# A Helical Minibinder Against a Four-Helix Bundle

The starting design is a 67-residue minibinder that lays two helices, joined by a loop, against a four-helix bundle protein from Lacipirellulaceae.

Target: MASSHEDLEVWQLGIDLVDAVYDVCLSMPAAERFGLISQMQRASVSVPANIAEGCGRGSTKDLLRHLAISQGSLAELRTLLLIVQRRNFVAAEELEPVDALASRVGRLLVGLQRSLRKKLE

Starting design: MLEGLTRRERREAERREEYEEKKRRLIDFLRDMIKEAEYLKEKGLISEEEFRERISRYSRFIRFLEA

Computed backbone of the complex, before any changes:
């Protein structure tokens, strides 16, 4: 039976976010392969990976700790996307779907975090 | 100030405004993450070392974005 993280909307959208980041990276200059491209891909994968890791640990405290890591990776990714936009490496219209996914994942992470914090009251 | 702008210049101004809005939202998100790190430290869920690393990282992102 699939683990509980596979049923979480935030994990599912995190996977979609990875796909969207990899797609955007195809439009970026090859010179960024070991620069921004590498950093964006690593940060994007870290988001759903840490959600899954937290869920696998089996405690609310461990899940909260890993969600904070996912949030940090998401913040890094969103910063890199702003750099990509500022440098005009990718058209703003092409970045819009990725930015929307990142924002939605961020909101879901905050919501899950708040729910878990209430459990520890 | 927007008077006399060409269509291209107007489009560029709109994109710059969109960029600034995304930046503001990201700074707010980072500030919330600092508050969360404080909460986790207060609850003993992260070490002092991990707390300092997270605060340092988020503060660097904010300084970069505000520069």
């Amino acid at each position: 039976m699939a683990s509980s993280h596979e049923d979480l909307e935030v994990w599912q959208l995190g996977i979609d976010l990875v796909d969207a980041v990899y797609d955007v990276c195809l439009s970026m200059p090859a010179a960024e392969r070991f620069g921004l491209i590498s950093q964006m891909q690593r940060a994007s994968v870290s988001v759903p990976a840490n959600i899954a890791e937290g869920c696998g640990r089996g405690s609310t405290k461990d899940l909260l700790r890993h969600l904070a890591i996912s949030q940090g990776s998401l913040a890094e990714l969103r910063t890199l996307l702003l750099i990509v936009q500022r440098r005009n490496f990718v058209a703003a219209e092409e970045l819009e779907p990725v930015d929307a996914l990142a924002s939605r994942v961020g909101r879901l992470l905050v919501g899950l975090q708040r729910s878990l914090r209430k459990k520890l009251e | 100030m927007l008077e006399g702008l060409t269509r291209r210049e107007r489009r560029e101004a709109e994109r710059r405004e969109e960029y600034e809005e995304k930046k503001r939202r990201l700074i707010d998100f980072l500030r919330d993450m600092i508050k969360e790190a404080e909460y986790l430290k207060e609850k003993g869920l992260i070490s002092e070392e991990e707390f300092r690393e997270r605060i340092s990282r988020y503060s660097r992102f904010i300084r970069f974005l505000e520069a």

Along the binder's first helix, Y19, K22 and L26 gather around target L82. Binder F29 and M33 meet target A75 and Q71, and binder E36 and Y39 reach target R117. In the loop, L45 rests against target K61. The second helix returns along target R65, G72, E76 and T79, using binder E50, R54, Y58, F61 and F64.

Every structure and outcome here is computed, with each verdict drawn from a modelled interface and none from an experiment. Mutations are always in the binder, and each variant is compared with the running best, initially the starting design.

## The two helices and their connecting loop

What happens with R25Y, L26Y and E50R together?

Prediction: Affinity falls, and the variant has no reliable placement. Binder R25 had no lasting contact, but L26 nestled among target R78, T79 and L82, where tyrosine may be too bulky. E50R turns the salt-bridge partner of target R65 into a like charge. Either could explain the loss.

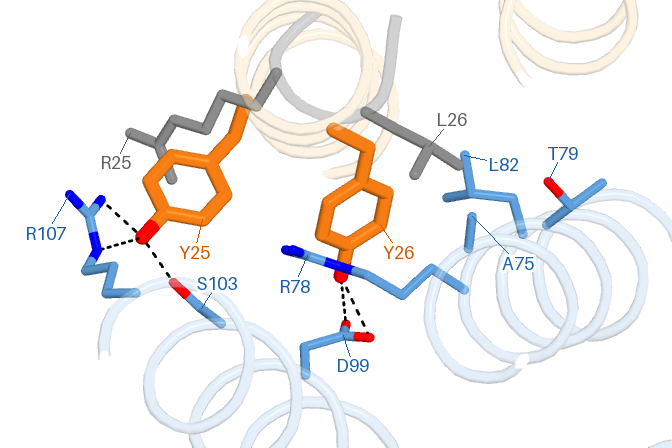
L26Y and R25Y near target R78, T79 and L82, with old side chains gray, new ones orange and target residues blue. These views use one predicted model apiece and draw its polar contacts as dashes; the discussion ignores those that don't recur across predictions.

How does the binder fare with L30Q and E36L?

Prediction: The pair is harmful, and the binding geometry becomes uncertain. Binder L30 only grazed target A75, whereas E36 lay against target Q113 and formed a salt bridge with R117. Leucine cannot supply that charge, and glutamine brings a polar group toward a nonpolar spot.

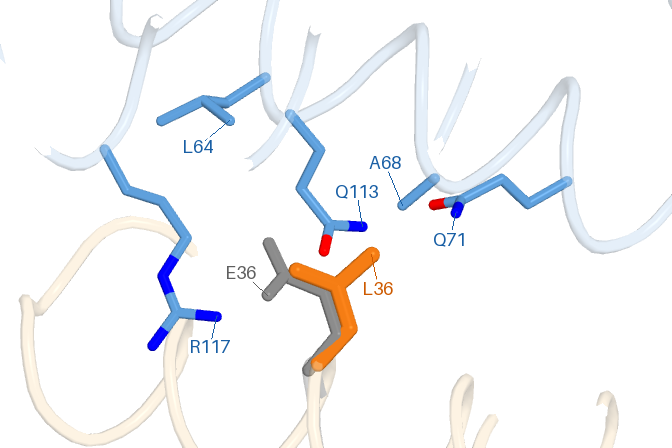
E36L, laid onto the earlier design's pose, with target Q113 and R117.

And if we combine Y19E, L45K and F64Y?

Prediction: Affinity drops, with no dependable pose. Glutamate lacks the broad ring that binder Y19 spread over target L82, Q85 and R86. Lysine puts a positive charge where L45 met target K61, and F64Y adds a hydroxyl to the ring beside target T79 and I83. Any of these might contribute.

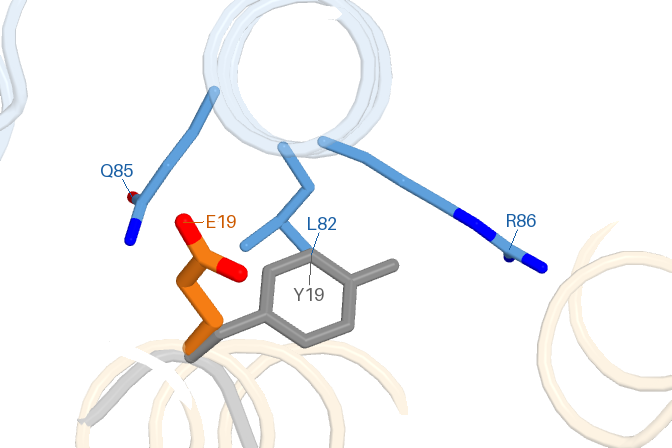
Y19E, laid onto the earlier design's pose, with target L82, Q85 and R86.

What comes of F29V with Y39S?

Prediction: These mutations are harmful together, leaving the docking unresolved. Binder F29 covered target A75, and Y39 leaned on target R117. Both replacements are much smaller, so lost surface coverage is a plausible cause.

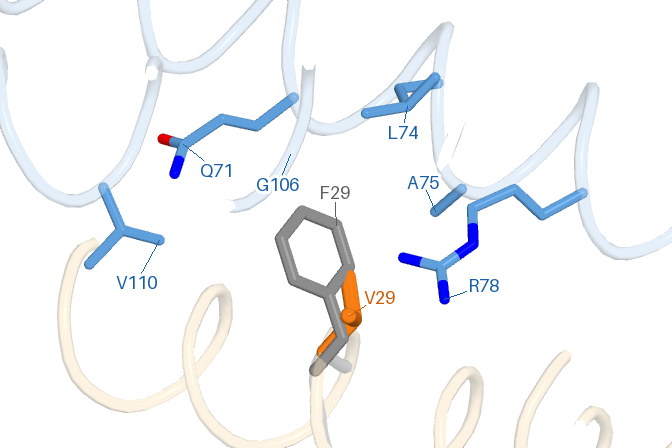
F29V, laid onto the earlier design's pose, with target Q71, L74 and A75.

Where do L26S, E36Q and L45M take us?

Prediction: Affinity declines, and no convincing complex forms. Serine offers little of the nonpolar bulk that binder L26 set against target T79 and L82. Glutamine keeps the shape of E36 but loses the charge that paired with target R117. Methionine makes the side chain beside target K61 more flexible.

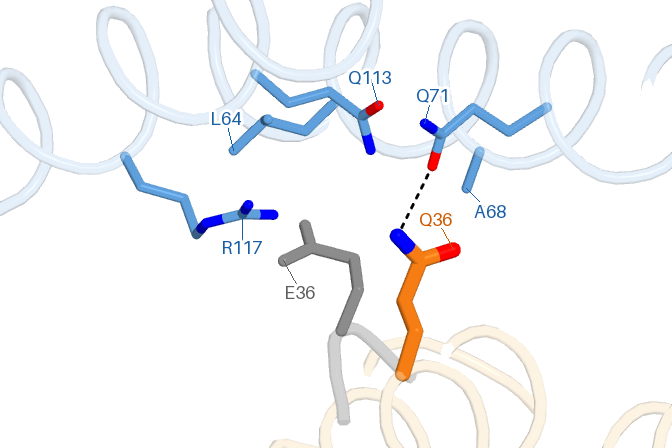
E36Q with target Q71, Q113 and R117.

What about L26M alongside E50G?

Prediction: The combination is harmful, and the binder's position is unclear. Methionine preserves the greasy character of L26 near target L82, though not its branched shape. Glycine removes the salt bridge to target R65 and tends to destabilize helices, so we cannot blame methionine alone.

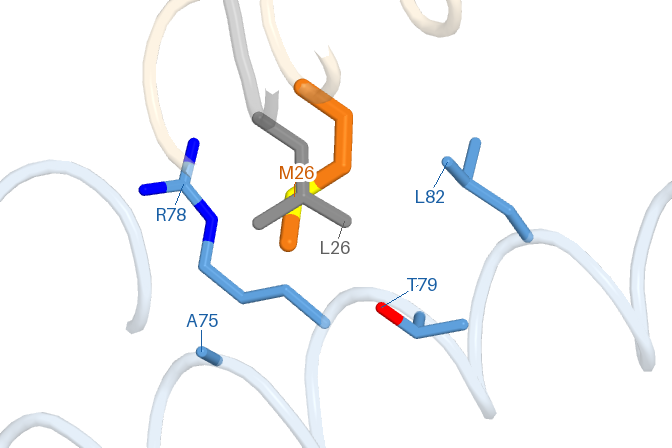
L26M with target R78, T79 and L82.

How do Y19E and L26Q affect binding?

Prediction: Affinity falls, without a trustworthy arrangement of the chains. Binder Y19 and L26 both touched target L82. Two polar replacements probably leave that leucine poorly covered.

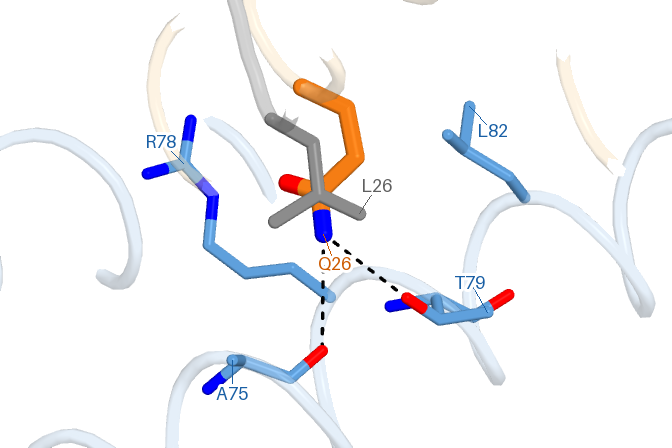
L26Q with target A75, R78, T79 and L82.

What do K23W and L45F do?

Prediction: Together they are harmful, and the model settles on no clear pose. Binder K23 just brushed target L82, while L45 sat against target K61. Large rings may fit poorly at either site, but the contacts do not establish this.

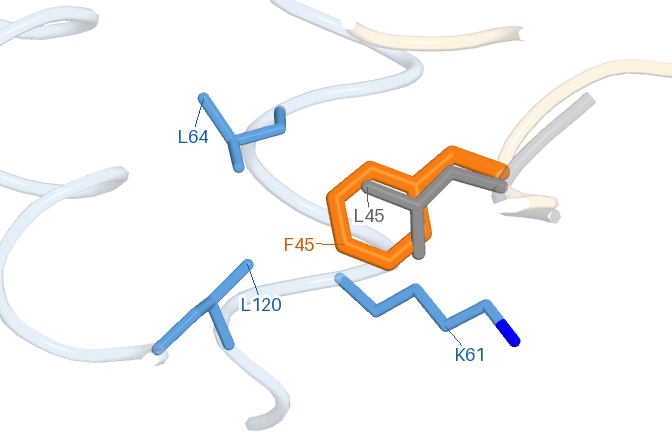
L45F with target K61, L64 and L120.

## The first helix and the loop beyond it

What is the effect of M33N with K43D?

Prediction: Affinity rises, and this variant becomes the running best. Binder N33 keeps methionine's contact with target Q71, using a smaller, polar side chain. K43 had no stable partner, whereas D43 forms a salt bridge with target R117. Replacing a like charge with an opposite one could explain the gain, though neither mutation is tested alone.

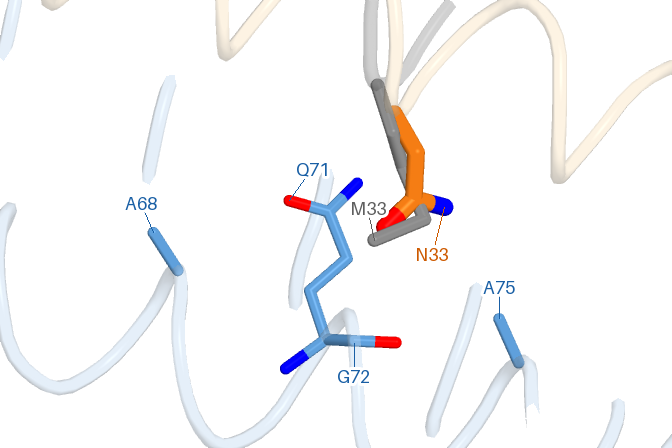
M33N with target A68, Q71, G72 and A75.

With those two carried forward, what follows from Y19D and L45E?

Prediction: Affinity falls sharply, and the pose becomes unreliable. Binder Y19 covered target L82, Q85 and R86, while L45 touched target K61 and made a backbone hydrogen bond with R65. Acids might seem suited to these basic neighbours, but charge apparently cannot replace the lost packing at one or both sites.

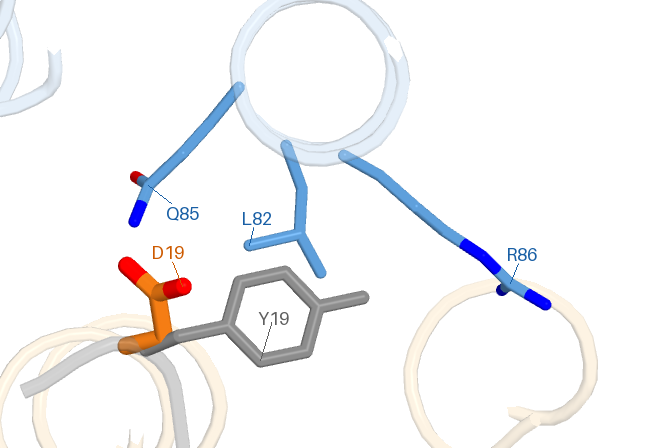
Y19D, laid onto the earlier design's pose, with target L82, Q85 and R86.

How does the trio K22F, L26V and D32E fare?

Prediction: It is very harmful, with no well-defined docking. Binder K22 lay against target L82, hydrogen-bonded to Q85 and formed a salt bridge with D99. Phenylalanine can make neither polar interaction. Valine shortens the reach of position 26 toward target R78 and T79, while D32 had only glancing contact with target Q71 and V110.

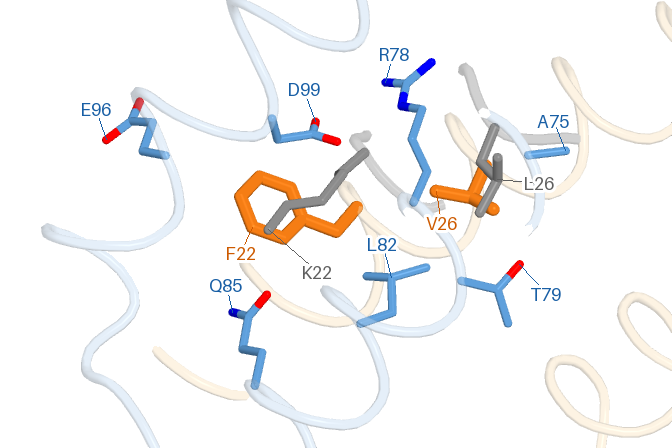
K22F and L26V with target R78, T79, L82, Q85 and D99.

Suppose we make Y19V and L45Q?

Prediction: Affinity suffers a large drop, and the binder cannot be placed with confidence. Valine is nonpolar but probably too small to span target L82, Q85 and R86 as Y19 did. Glutamine also makes the loop's contact with target K61 more polar.

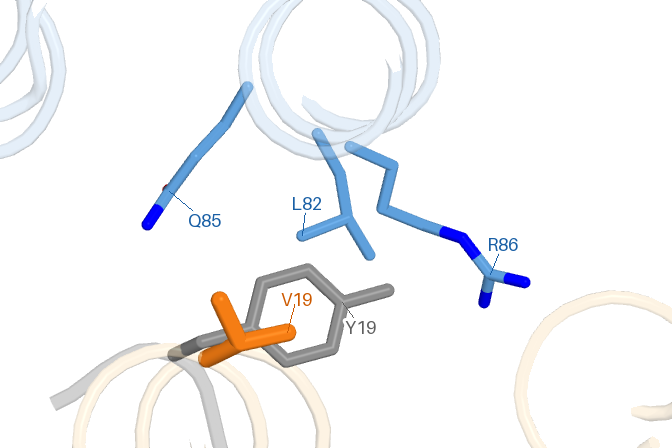
Y19V with target L82, Q85 and R86.

What results from R15E, K22V and Y39E?

Prediction: The set is strongly harmful, leaving the pose in doubt. Binder R15 only skimmed target Q85 and E93, although glutamate might repel the latter. K22V gives up the polar bonds to target Q85 and D99. Y39E offers target R117 an opposite charge but removes the ring that lay against it.

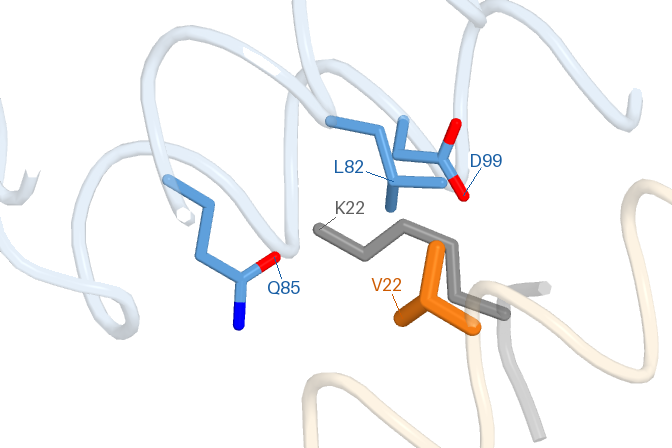
K22V with target L82, Q85 and D99.

And F29L paired with L45Y?

Prediction: Affinity falls steeply, and no credible pose emerges. In the running best, binder F29 spans target Q71, L74, A75 and G106, a patch leucine may underfill. Tyrosine may meanwhile crowd the loop near target K61 and R65.

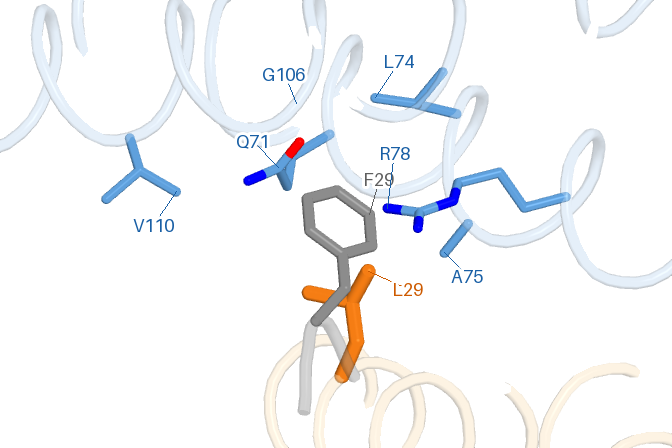
F29L with target Q71, L74, A75 and G106.

## The loop and the second helix

What happens when L45V accompanies R54F?

Prediction: Affinity rises greatly, making this the new running best. Binder V45 fits against target K61, L64 and R65, where leucine had touched K61 and hydrogen-bonded through the backbone to R65. R54 had only slight contact with target A68 and I69, and F54 now lies firmly against both.

A compact loop residue and a ring over nonpolar side chains plausibly seat the binder better, though their contributions cannot be separated. Elsewhere, binder K22 gains packing against target Q85, binder L40 meets target R117, and binder Y58 hydrogen-bonds to the backbone of target G72. The salt bridge from binder D43 disappears, so the gain does not depend on it.

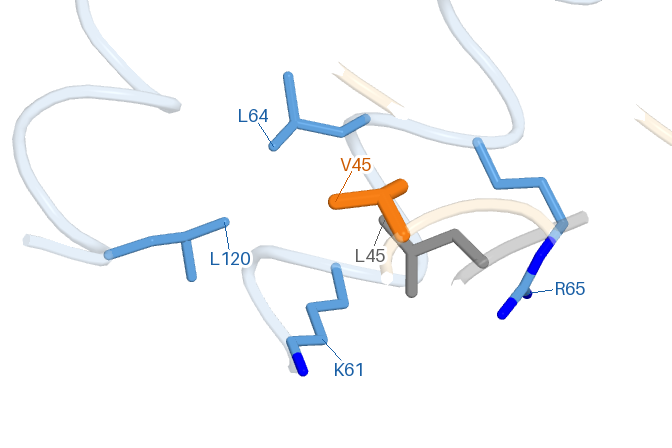
L45V with target K61, L64, R65 and L120.

Building on that, what do R25E, L30M and F64I bring?

Prediction: They are helpful together, and the variant becomes the running best. Binder M30 makes full contact with target A75, which leucine only grazed. Position 25 still has no lasting partner, so contacts do not explain its role. I64 touches target T79 and I83 more lightly than phenylalanine did, while binder L65 gains contact with target T79 and L82, perhaps because the smaller neighbour lets the helix settle. Binder K22 loses its packing against target Q85 but retains the hydrogen bond.

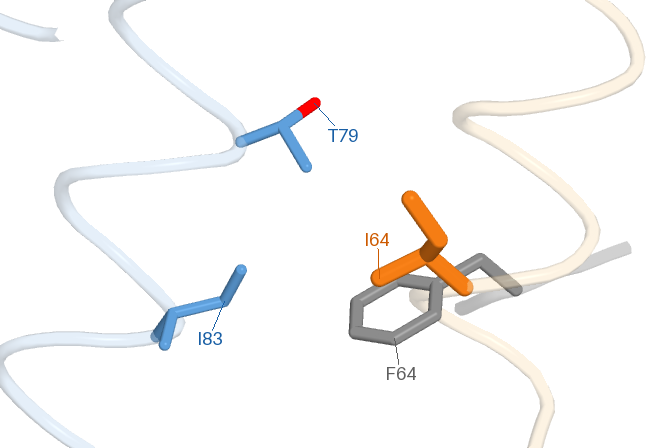
F64I with target T79 and I83.

## The whole interface

The best design overall carries R25E, L30M, M33N, K43D, L45V, R54F and F64I. It has a confidently modelled interface and a predicted affinity far above that of the starting design.

Final design: MLEGLTRRERREAERREEYEEKKRELIDFMRDNIKEAEYLKEDGVISEEEFREFISRYSRFIRILEA

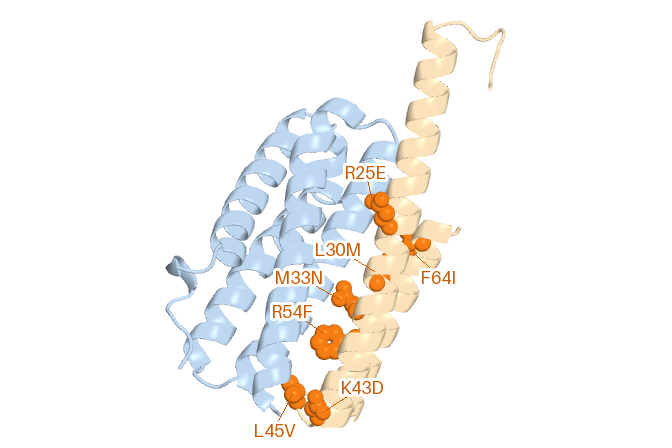
The final complex, with the target pale blue, the binder pale orange and side chains that differ from the start as orange spheres.

What does this target want? Because mutations always came in groups, preferences at single positions remain inferences.

The predictions favor nonpolar coverage of the stretch from target A68 to L82. On the binder's first helix, that means broad rings at Y19 and F29, leucine at 26 and methionine at 30. On the second, it means F54 over target A68 and I69, Y58 and F61 around target G72 to E76, and L65 against target T79 and L82. Binder position 33 accepts a small polar residue, and 64 need not be aromatic. In the loop, compact V45 is favored.

Around this core, the predictions favor matched charges: binder K22 with target E96 and D99, binder E36 with target R117, binder E50 with target R65, and binder R57 with target E76. Binder Y39 adds a ring against target R117.

They argue against removing the charges at binder 22, 36 and 50, shrinking the rings at 19, 29 and 39, replacing L26, or putting long, polar or aromatic side chains at 45.